# Designing a minibinder for a DUF2877 domain-containing protein from Bacillaceae

Target sequence: MVNNIKGGVISSLLLPLIHKIEIGQVHSLFKRGINIEFDDTHLFLSATTKPLSAFGINIAPNKLEDIKRYVKVGDLVVKKQHALVIYSESDIVAIHYDDLSVLDLSFPVVTCQKNAIQETMLYRVLEQSNLTEHIGLVMDDTTVEKIKQLTHLPKKDKHAQHALIDYFLGRGIGLTPSGDDLLMGYTMAVMAFSASSDWLGSLAYKVSENKTTYISIAYFHALLHDHLSENFVALVKLLDENNREMIDRVIKTIQNYGHTSGYDTLYGFWLGLTMVSKS

Starting binder: MEKEIKKNREIIKQMIERLRQFLEENPSASEKVRRILRQLIRMLQEGDPDAPREVAQALEYLKDREEFRGISKELLELFEKIMKENYEEEK

Modelled complex:
């Protein structure tokens, strides 16, 4: 029996990568979706009621729940001419990708200037959010010192930057450890203002050493290729936002993402904004 | 041509037979391995003329996985032989 799924939304990053996909496997199953692993690409299959991942396809929620009932970790996924096909013991799932709506997840352009960062409503809201009470990192003396170094980034010192990245990369538990999320948020701020090309180079180098999870590495690569998951595109755009309700709503959505991942990313972003504002 | 379609169907038939035979001959294989082999059979049964190539690609993808390392190599060699023998008869 073939369950044909048509319609939904696809990331602007993922759509061009589909032609490079051949064979993969279901990697993990979560309440919000299914991670599928390919040799050189990641795919997150989720519901249209949720924010789209940078590597995302979102389908109707009832179709996602149907799939989750019988798809298992390790099931083969085959790219065919017009569909990604998941083979299970019961149904074959064909996710048709030709008629998906494309959502632009490219890194947004903001008008905020470096010298105005600390006067933005977003910066003030983040500063008042007690983020360190909710992140998944233990705020011991070593972590506090490394955070201080992030806010006073040693520009043009690759060894110091590598040491900072080595401290955070892979630190924590889960498929996106807290240190990875912090580095991701920090780097988002660096990229929003083009504040440090040497930091981007250091991050790319350390990510290439494969010393964290497959999932985090995929999202670091998306970031370094100027793409963000939908909720983080919204976050960067808040730099130009003056509506407090809008800011609170977007931040709350991110705070509810994962156990600590949302908080970790928000904290990293605030640290990066702090560093950039001191330029 | 009609002959090429008939040869492709024969290749698919032989691949299915060998996968089923492998499952019978290896009852101690893990459920993870057995599940994947049944999925390869499902791929071949769909009638897609590309199924033999897709199954070979799946086995190539799996060969570096601990549970499949030797199994994938064995099956790939077998399927290459099946395809080679059917093309040689055409010549």

All structures and binding changes here are computed predictions, not measurements.

## 1. Met43Lys + Glu46Gln + Asp48Pro

Does this variant weaken or strengthen the binder's association with the target?

Prediction: It weakens it greatly, and no reliable bound structure emerges. In the starting binder, Met43 in helix 2 rests against target Val78 and Tyr87, Glu46 hydrogen-bonds to that tyrosine, and loop residue Asp48 pairs with target Lys80. Putting a charge on the hydrophobic patch while removing two acids near Lys80 may explain the loss. The starting binder remains the working design.

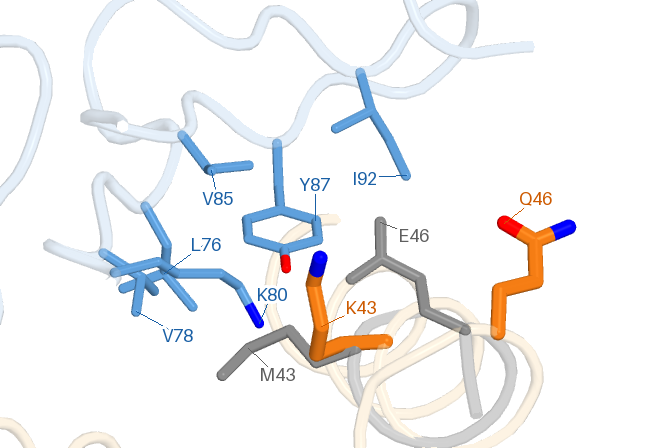
Met43Lys and Glu46Gln, overlaid on the earlier pose near target Val78, Lys80 and Tyr87, with old side chains gray, new ones orange and target residues blue. In every panel, a dashed line is a polar contact in that particular model; the text counts only contacts that most of the models share.

## 2. Arg42Met

How does this substitution affect the favourability of binding?

Prediction: It goes up. Arg42, in helix 2, hydrogen-bonded to the backbone of target Ser88 and Ser90 and touched Ile92. Methionine gives up those bonds but lies against target Tyr87, Glu89, Ser90 and Ile92, suggesting that nonpolar packing suits this spot better. Binder Arg35 and Gln39 also gain backbone hydrogen bonds to target Tyr70 and Ser88, respectively. Met42 joins the working design.

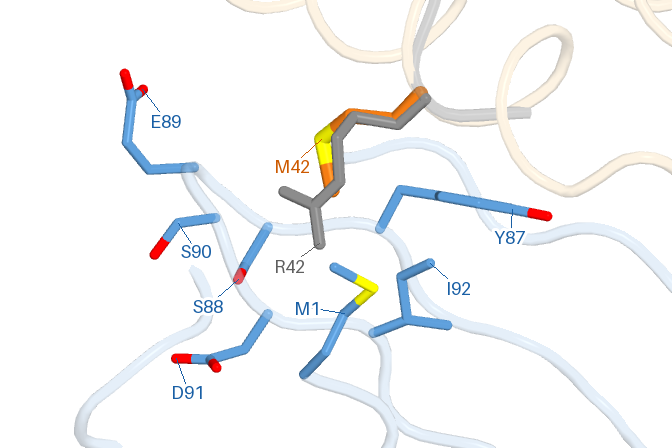
Arg42Met beside target Tyr87, Ser88, Glu89, Ser90 and Ile92.

## 3. Leu40Ala + Glu54Tyr + Arg65Lys

What do these substitutions mean for target engagement?

Prediction: Probably far weaker engagement, with no dependable pose. Leu40 in helix 2 covered target Leu76, Glu54 in helix 3 met target Val78 and Lys80, and loop residue Arg65 hydrogen-bonded to target Gln25. Alanine may leave a gap and tyrosine may crowd its site, but their effects cannot be separated. The variant is dropped.

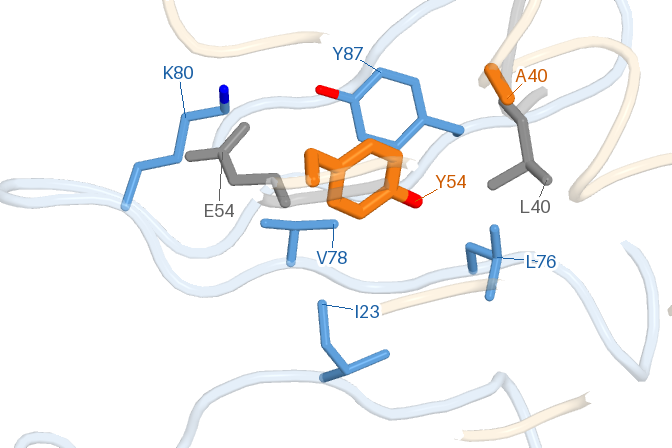
Glu54Tyr and Leu40Ala, overlaid on the earlier pose near target Leu76, Val78 and Lys80.

## 4. Arg35Lys + Glu54Met + Arg65Tyr

What happens to binding if we go with this variant?

Prediction: Binding gets weaker. In helix 2, Lys35 keeps the salt bridge to target Asp75 but loses the one to Glu89, and its backbone hydrogen bond shifts from target Tyr70 to Val73. Arginine's broader charged group may be better at joining both acids. Met54 trades its salt bridge with target Lys80 for packing, and Tyr65 only grazes target Gln25 and Glu37. The working design is unchanged.

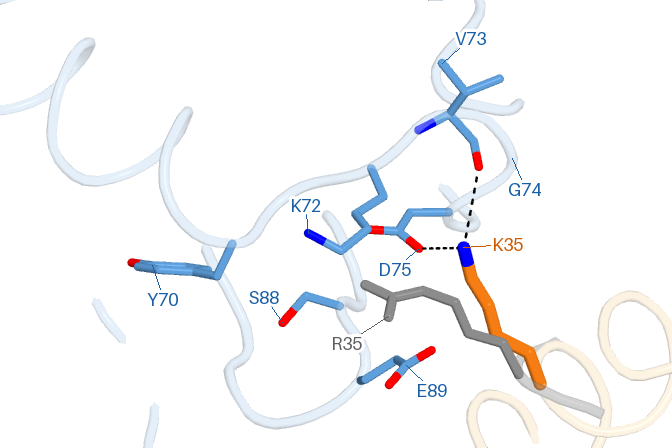
Arg35Lys among target Tyr70, Val73, Asp75 and Glu89.

## 5. Arg35Met + Gln39Glu + Ala58Leu + Leu62Gln

How would these substitutions change engagement with the target?

Prediction: They weaken it sharply, leaving no credible complex. Gln39, in helix 2, hydrogen-bonded to target Asp75 and the backbone of Leu76, Tyr87 and Ser88. Glutamate cannot donate such bonds and may repel Asp75, just as Met35 removes a compensating positive charge. In helix 3, Leu58 adds bulk by target Ile23, and Gln62 puts a polar group by target Leu76. None is kept.

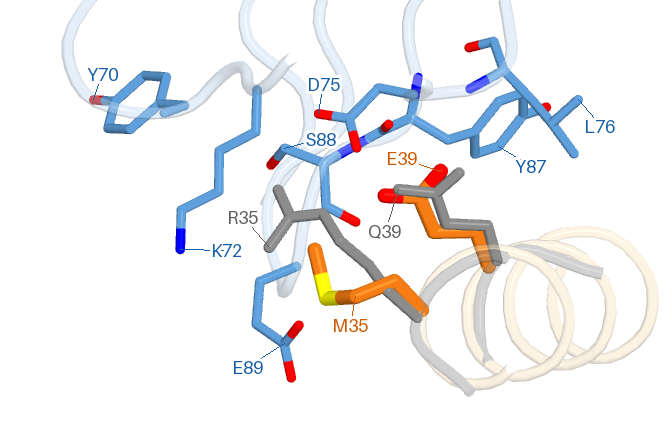
Gln39Glu and Arg35Met, overlaid on the earlier pose near target Asp75, Tyr87 and Glu89.

## 6. Gln39Met + Glu46Asp + Tyr61Val

Does this variant strengthen or weaken the association?

Prediction: It weakens it greatly, and the binder cannot be placed with confidence. Methionine lacks Gln39's hydrogen-bonding amide, and the shorter Asp46 may not reach target Tyr87. Valine removes the helix 3 ring that lay across target Ile23, Gly24, Gln25 and Asp39. Any of these could contribute, and the variant is set aside.

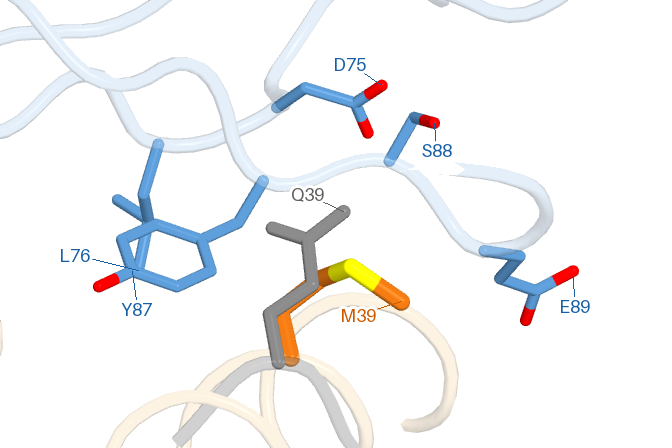
Gln39Met near target Asp75, Leu76, Tyr87 and Ser88.

## 7. Asn8Thr

How is the favourability of binding affected here?

Prediction: It is essentially unaffected. Position 8 lies in helix 1, and neither side chain makes lasting contact with the target. The working design keeps Asn8.

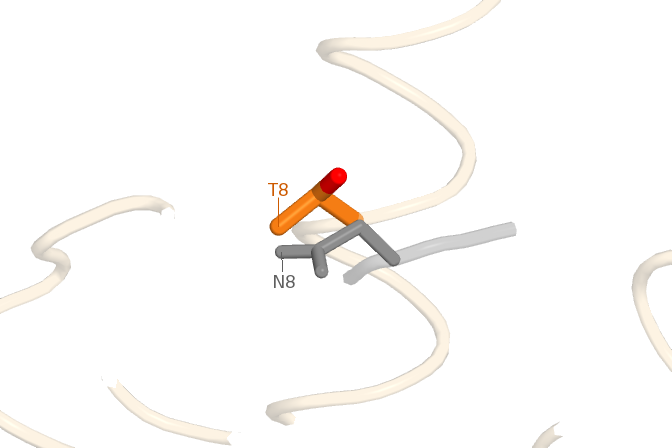
Asn8Thr, with no target residue close enough to draw.

## 8. Arg18Glu + Gln57Arg + Arg65Lys

What is the consequence of this set for target engagement?

Prediction: Probably stronger engagement. In helix 3, Arg57 turns a hydrogen bond with target Glu22 into a salt bridge, a plausible but unisolated source of the gain. Position 18, in helix 1, has no stable target contact before or after. The variant absorbs the loss of two hydrogen bonds, from position 65 to target Gln25 and from binder Tyr61 to the target Glu37 backbone. All three substitutions are carried forward.

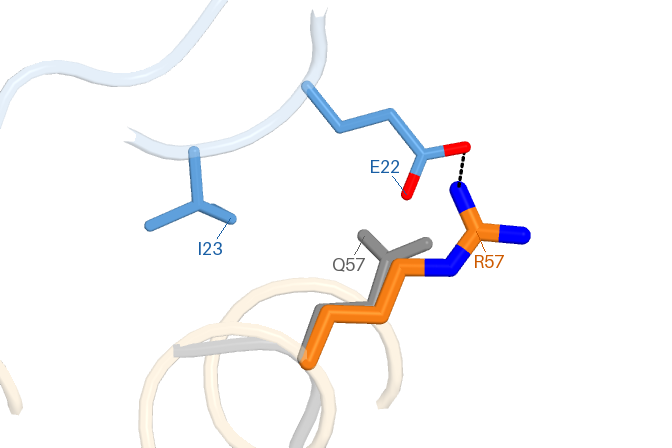
Gln57Arg beside target Glu22 and Ile23.

## 9. Gln39Lys + Arg57Lys + Leu62His

What happens to binding with these substitutions?

Prediction: Binding gets much weaker, with no trustworthy pose. Lys39 could pair with target Asp75, but probably cannot reproduce glutamine's combination of donating and accepting hydrogen bonds. Lys57 keeps the charge that met target Glu22, while His62 replaces a leucine that only brushed target Gln25 and Leu76. Position 39 is the likeliest cause, though not a proven one. The variant is discarded.

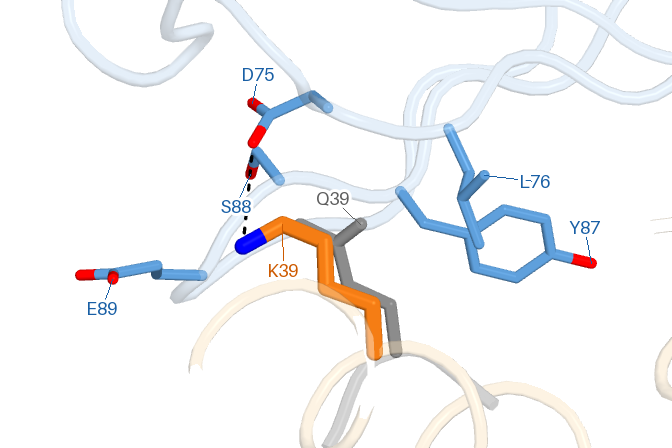
Gln39Lys near target Asp75, Leu76, Tyr87 and Ser88.

## 10. Leu19Ile + Glu54Ile + Phe68Tyr + Glu89Pro

How would this variant change the binder's engagement?

Prediction: It strengthens engagement. Ile54 gives up the salt bridge to target Lys80 and settles against Val78, where a compact hydrophobic side chain may fit well. Binder Met43 now reaches target Leu76, and Tyr61 regains its bond to the target Glu37 backbone. Loop residue Tyr68 just skims target Gln25, and binder positions 19 and 89 make no lasting contact. The four share the credit and enter the working design.

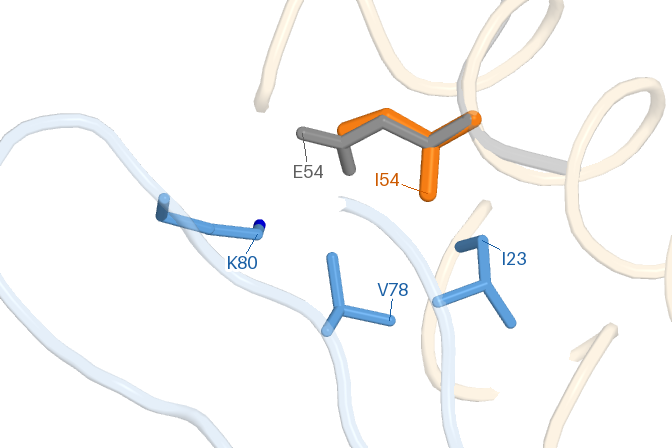
Glu54Ile near target Ile23, Val78 and Lys80.

## 11. Glu2Thr

Does this substitution weaken or strengthen the association?

Prediction: It does neither. At the start of helix 1, neither glutamate nor threonine holds a contact with the target. Glu2 stays.

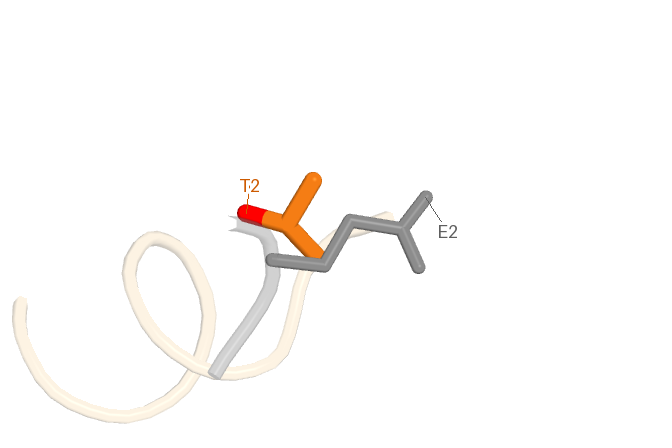
Glu2Thr, with no target residue within drawing range.

## 12. Tyr61Trp

How does the favourability of binding respond?

Prediction: It is about the same. Tryptophan covers the same target residues, adds packing with Glu37 and Phe38, and hydrogen-bonds to Gln25 instead of the Glu37 backbone. Either ring seems to serve, and the extra contact brings no clear gain. Tyr61 is retained.

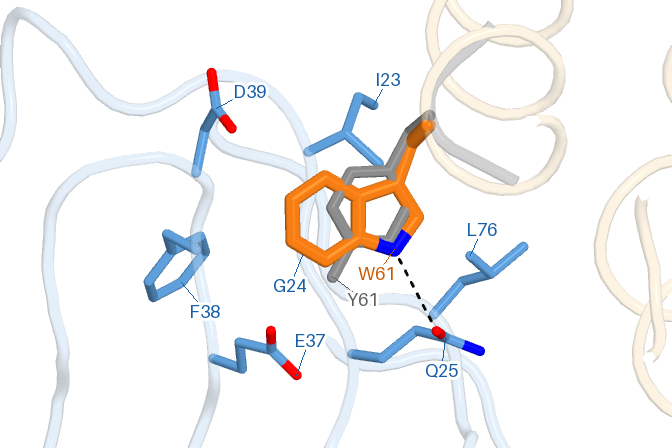
Tyr61Trp against target Ile23, Gly24, Gln25, Glu37, Phe38 and Asp39.

## 13. Glu24Ala + Met43Ile + Asp64Lys

What follows from these substitutions for target engagement?

Prediction: Probably no real change. Ile43 still touches target Tyr87 but no longer reaches Leu76 or Val78. Lys64, in helix 3, forms a new salt bridge with target Asp39, while position 24 in helix 1 stays out of contact. The loss and gain may cancel, or both may be minor. None is adopted.

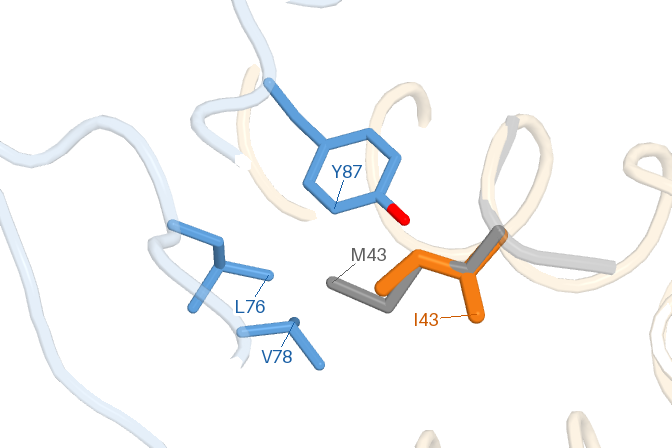
Met43Ile near target Leu76, Val78 and Tyr87.

## 14. Gln39Glu + Ala58His + Tyr61Ile

What happens to binding if we take this variant?

Prediction: Binding gets far weaker, and no convincing complex forms. Glu39 again puts an acid beside target Asp75. His58 may be too bulky where alanine met target Ile23, and Ile61 lacks the flat ring that spanned target Gly24 and its neighbours. The working design stands.

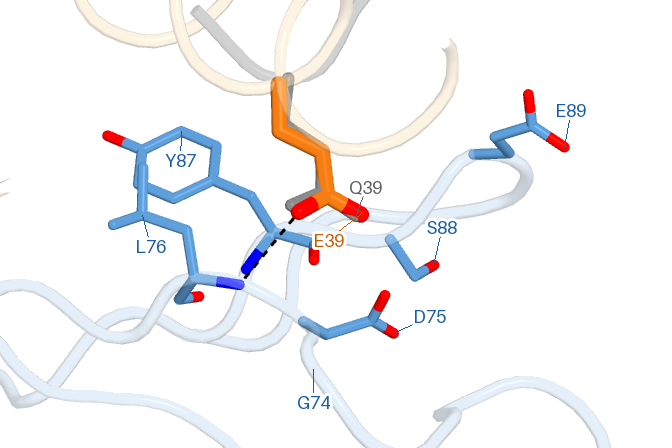
Gln39Glu near target Asp75, Leu76, Tyr87 and Ser88.

## 15. Leu40Val + Glu46Ser + Tyr61Asn + Leu62Phe

How would these substitutions alter engagement?

Prediction: They weaken it greatly. Ser46 loses the salt bridge to target Lys80 and the contacts with Tyr87 and Ile92. Asn61 only skims target Ile23 and Asp39, and Phe62 leaves target Leu76, which Val40 grazes much as leucine did. New hydrogen bonds from binder Lys65 and Tyr68 to target Gln25 apparently cannot compensate. The variant is dropped.

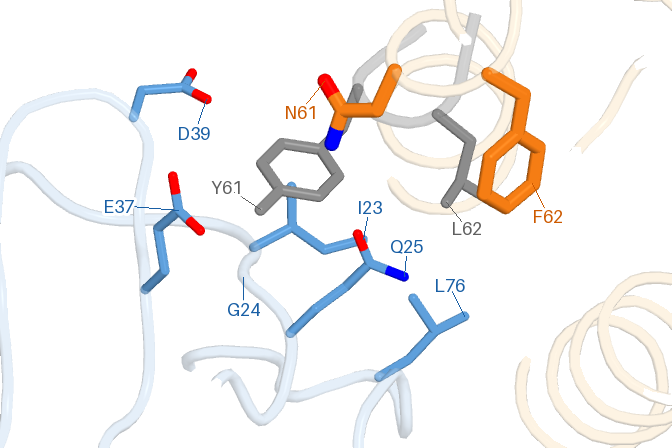
Tyr61Asn and Leu62Phe near target Ile23, Gln25, Asp39 and Leu76.

## What the target wants from a binder

The best design is variant 10, with a confidently modelled interface and far stronger predicted binding than the start. It carries Arg18Glu + Leu19Ile + Arg42Met + Glu54Ile + Gln57Arg + Arg65Lys + Phe68Tyr + Glu89Pro.

Final binder: MEKEIKKNREIIKQMIEEIRQFLEENPSASEKVRRILRQLIMMLQEGDPDAPRIVARALEYLKDKEEYRGISKELLELFEKIMKENYEPEK

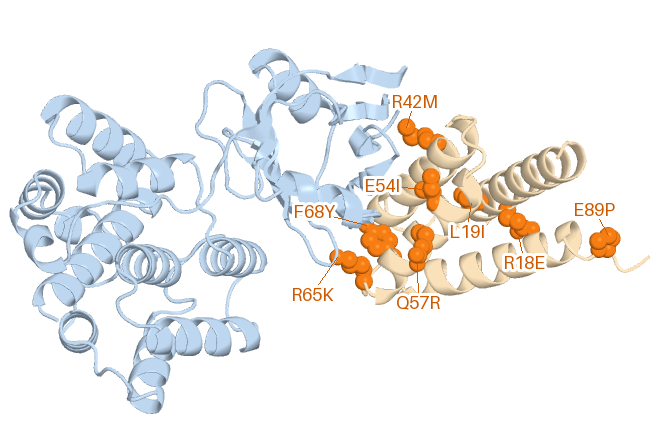
The final complex, with the target pale blue, the binder pale orange and side chains changed from the start as orange spheres.

Binder helices 2 and 3 carry the interface. In helix 2, the predictions favor Arg35 between target Asp75 and Glu89, the Gln39 amide against the target backbone, and the long acid Glu46 reaching target Lys80 and Tyr87. They also favor nonpolar side chains at 42 and 43 around that tyrosine, with Met42 the only gain traced to a single substitution.

In helix 3, they favor Ile54 on target Val78, Arg57 by target Glu22, a small residue at 58, tyrosine or tryptophan at 61, and Leu62 on target Leu76. The helix 1 substitutions tried alone make little difference.

The predictions argue against replacing Gln39, shortening Glu46, removing the ring at 61, enlarging Ala58, or putting polar groups at 43 and 62. These warnings are inferences, since each change was tried only alongside others.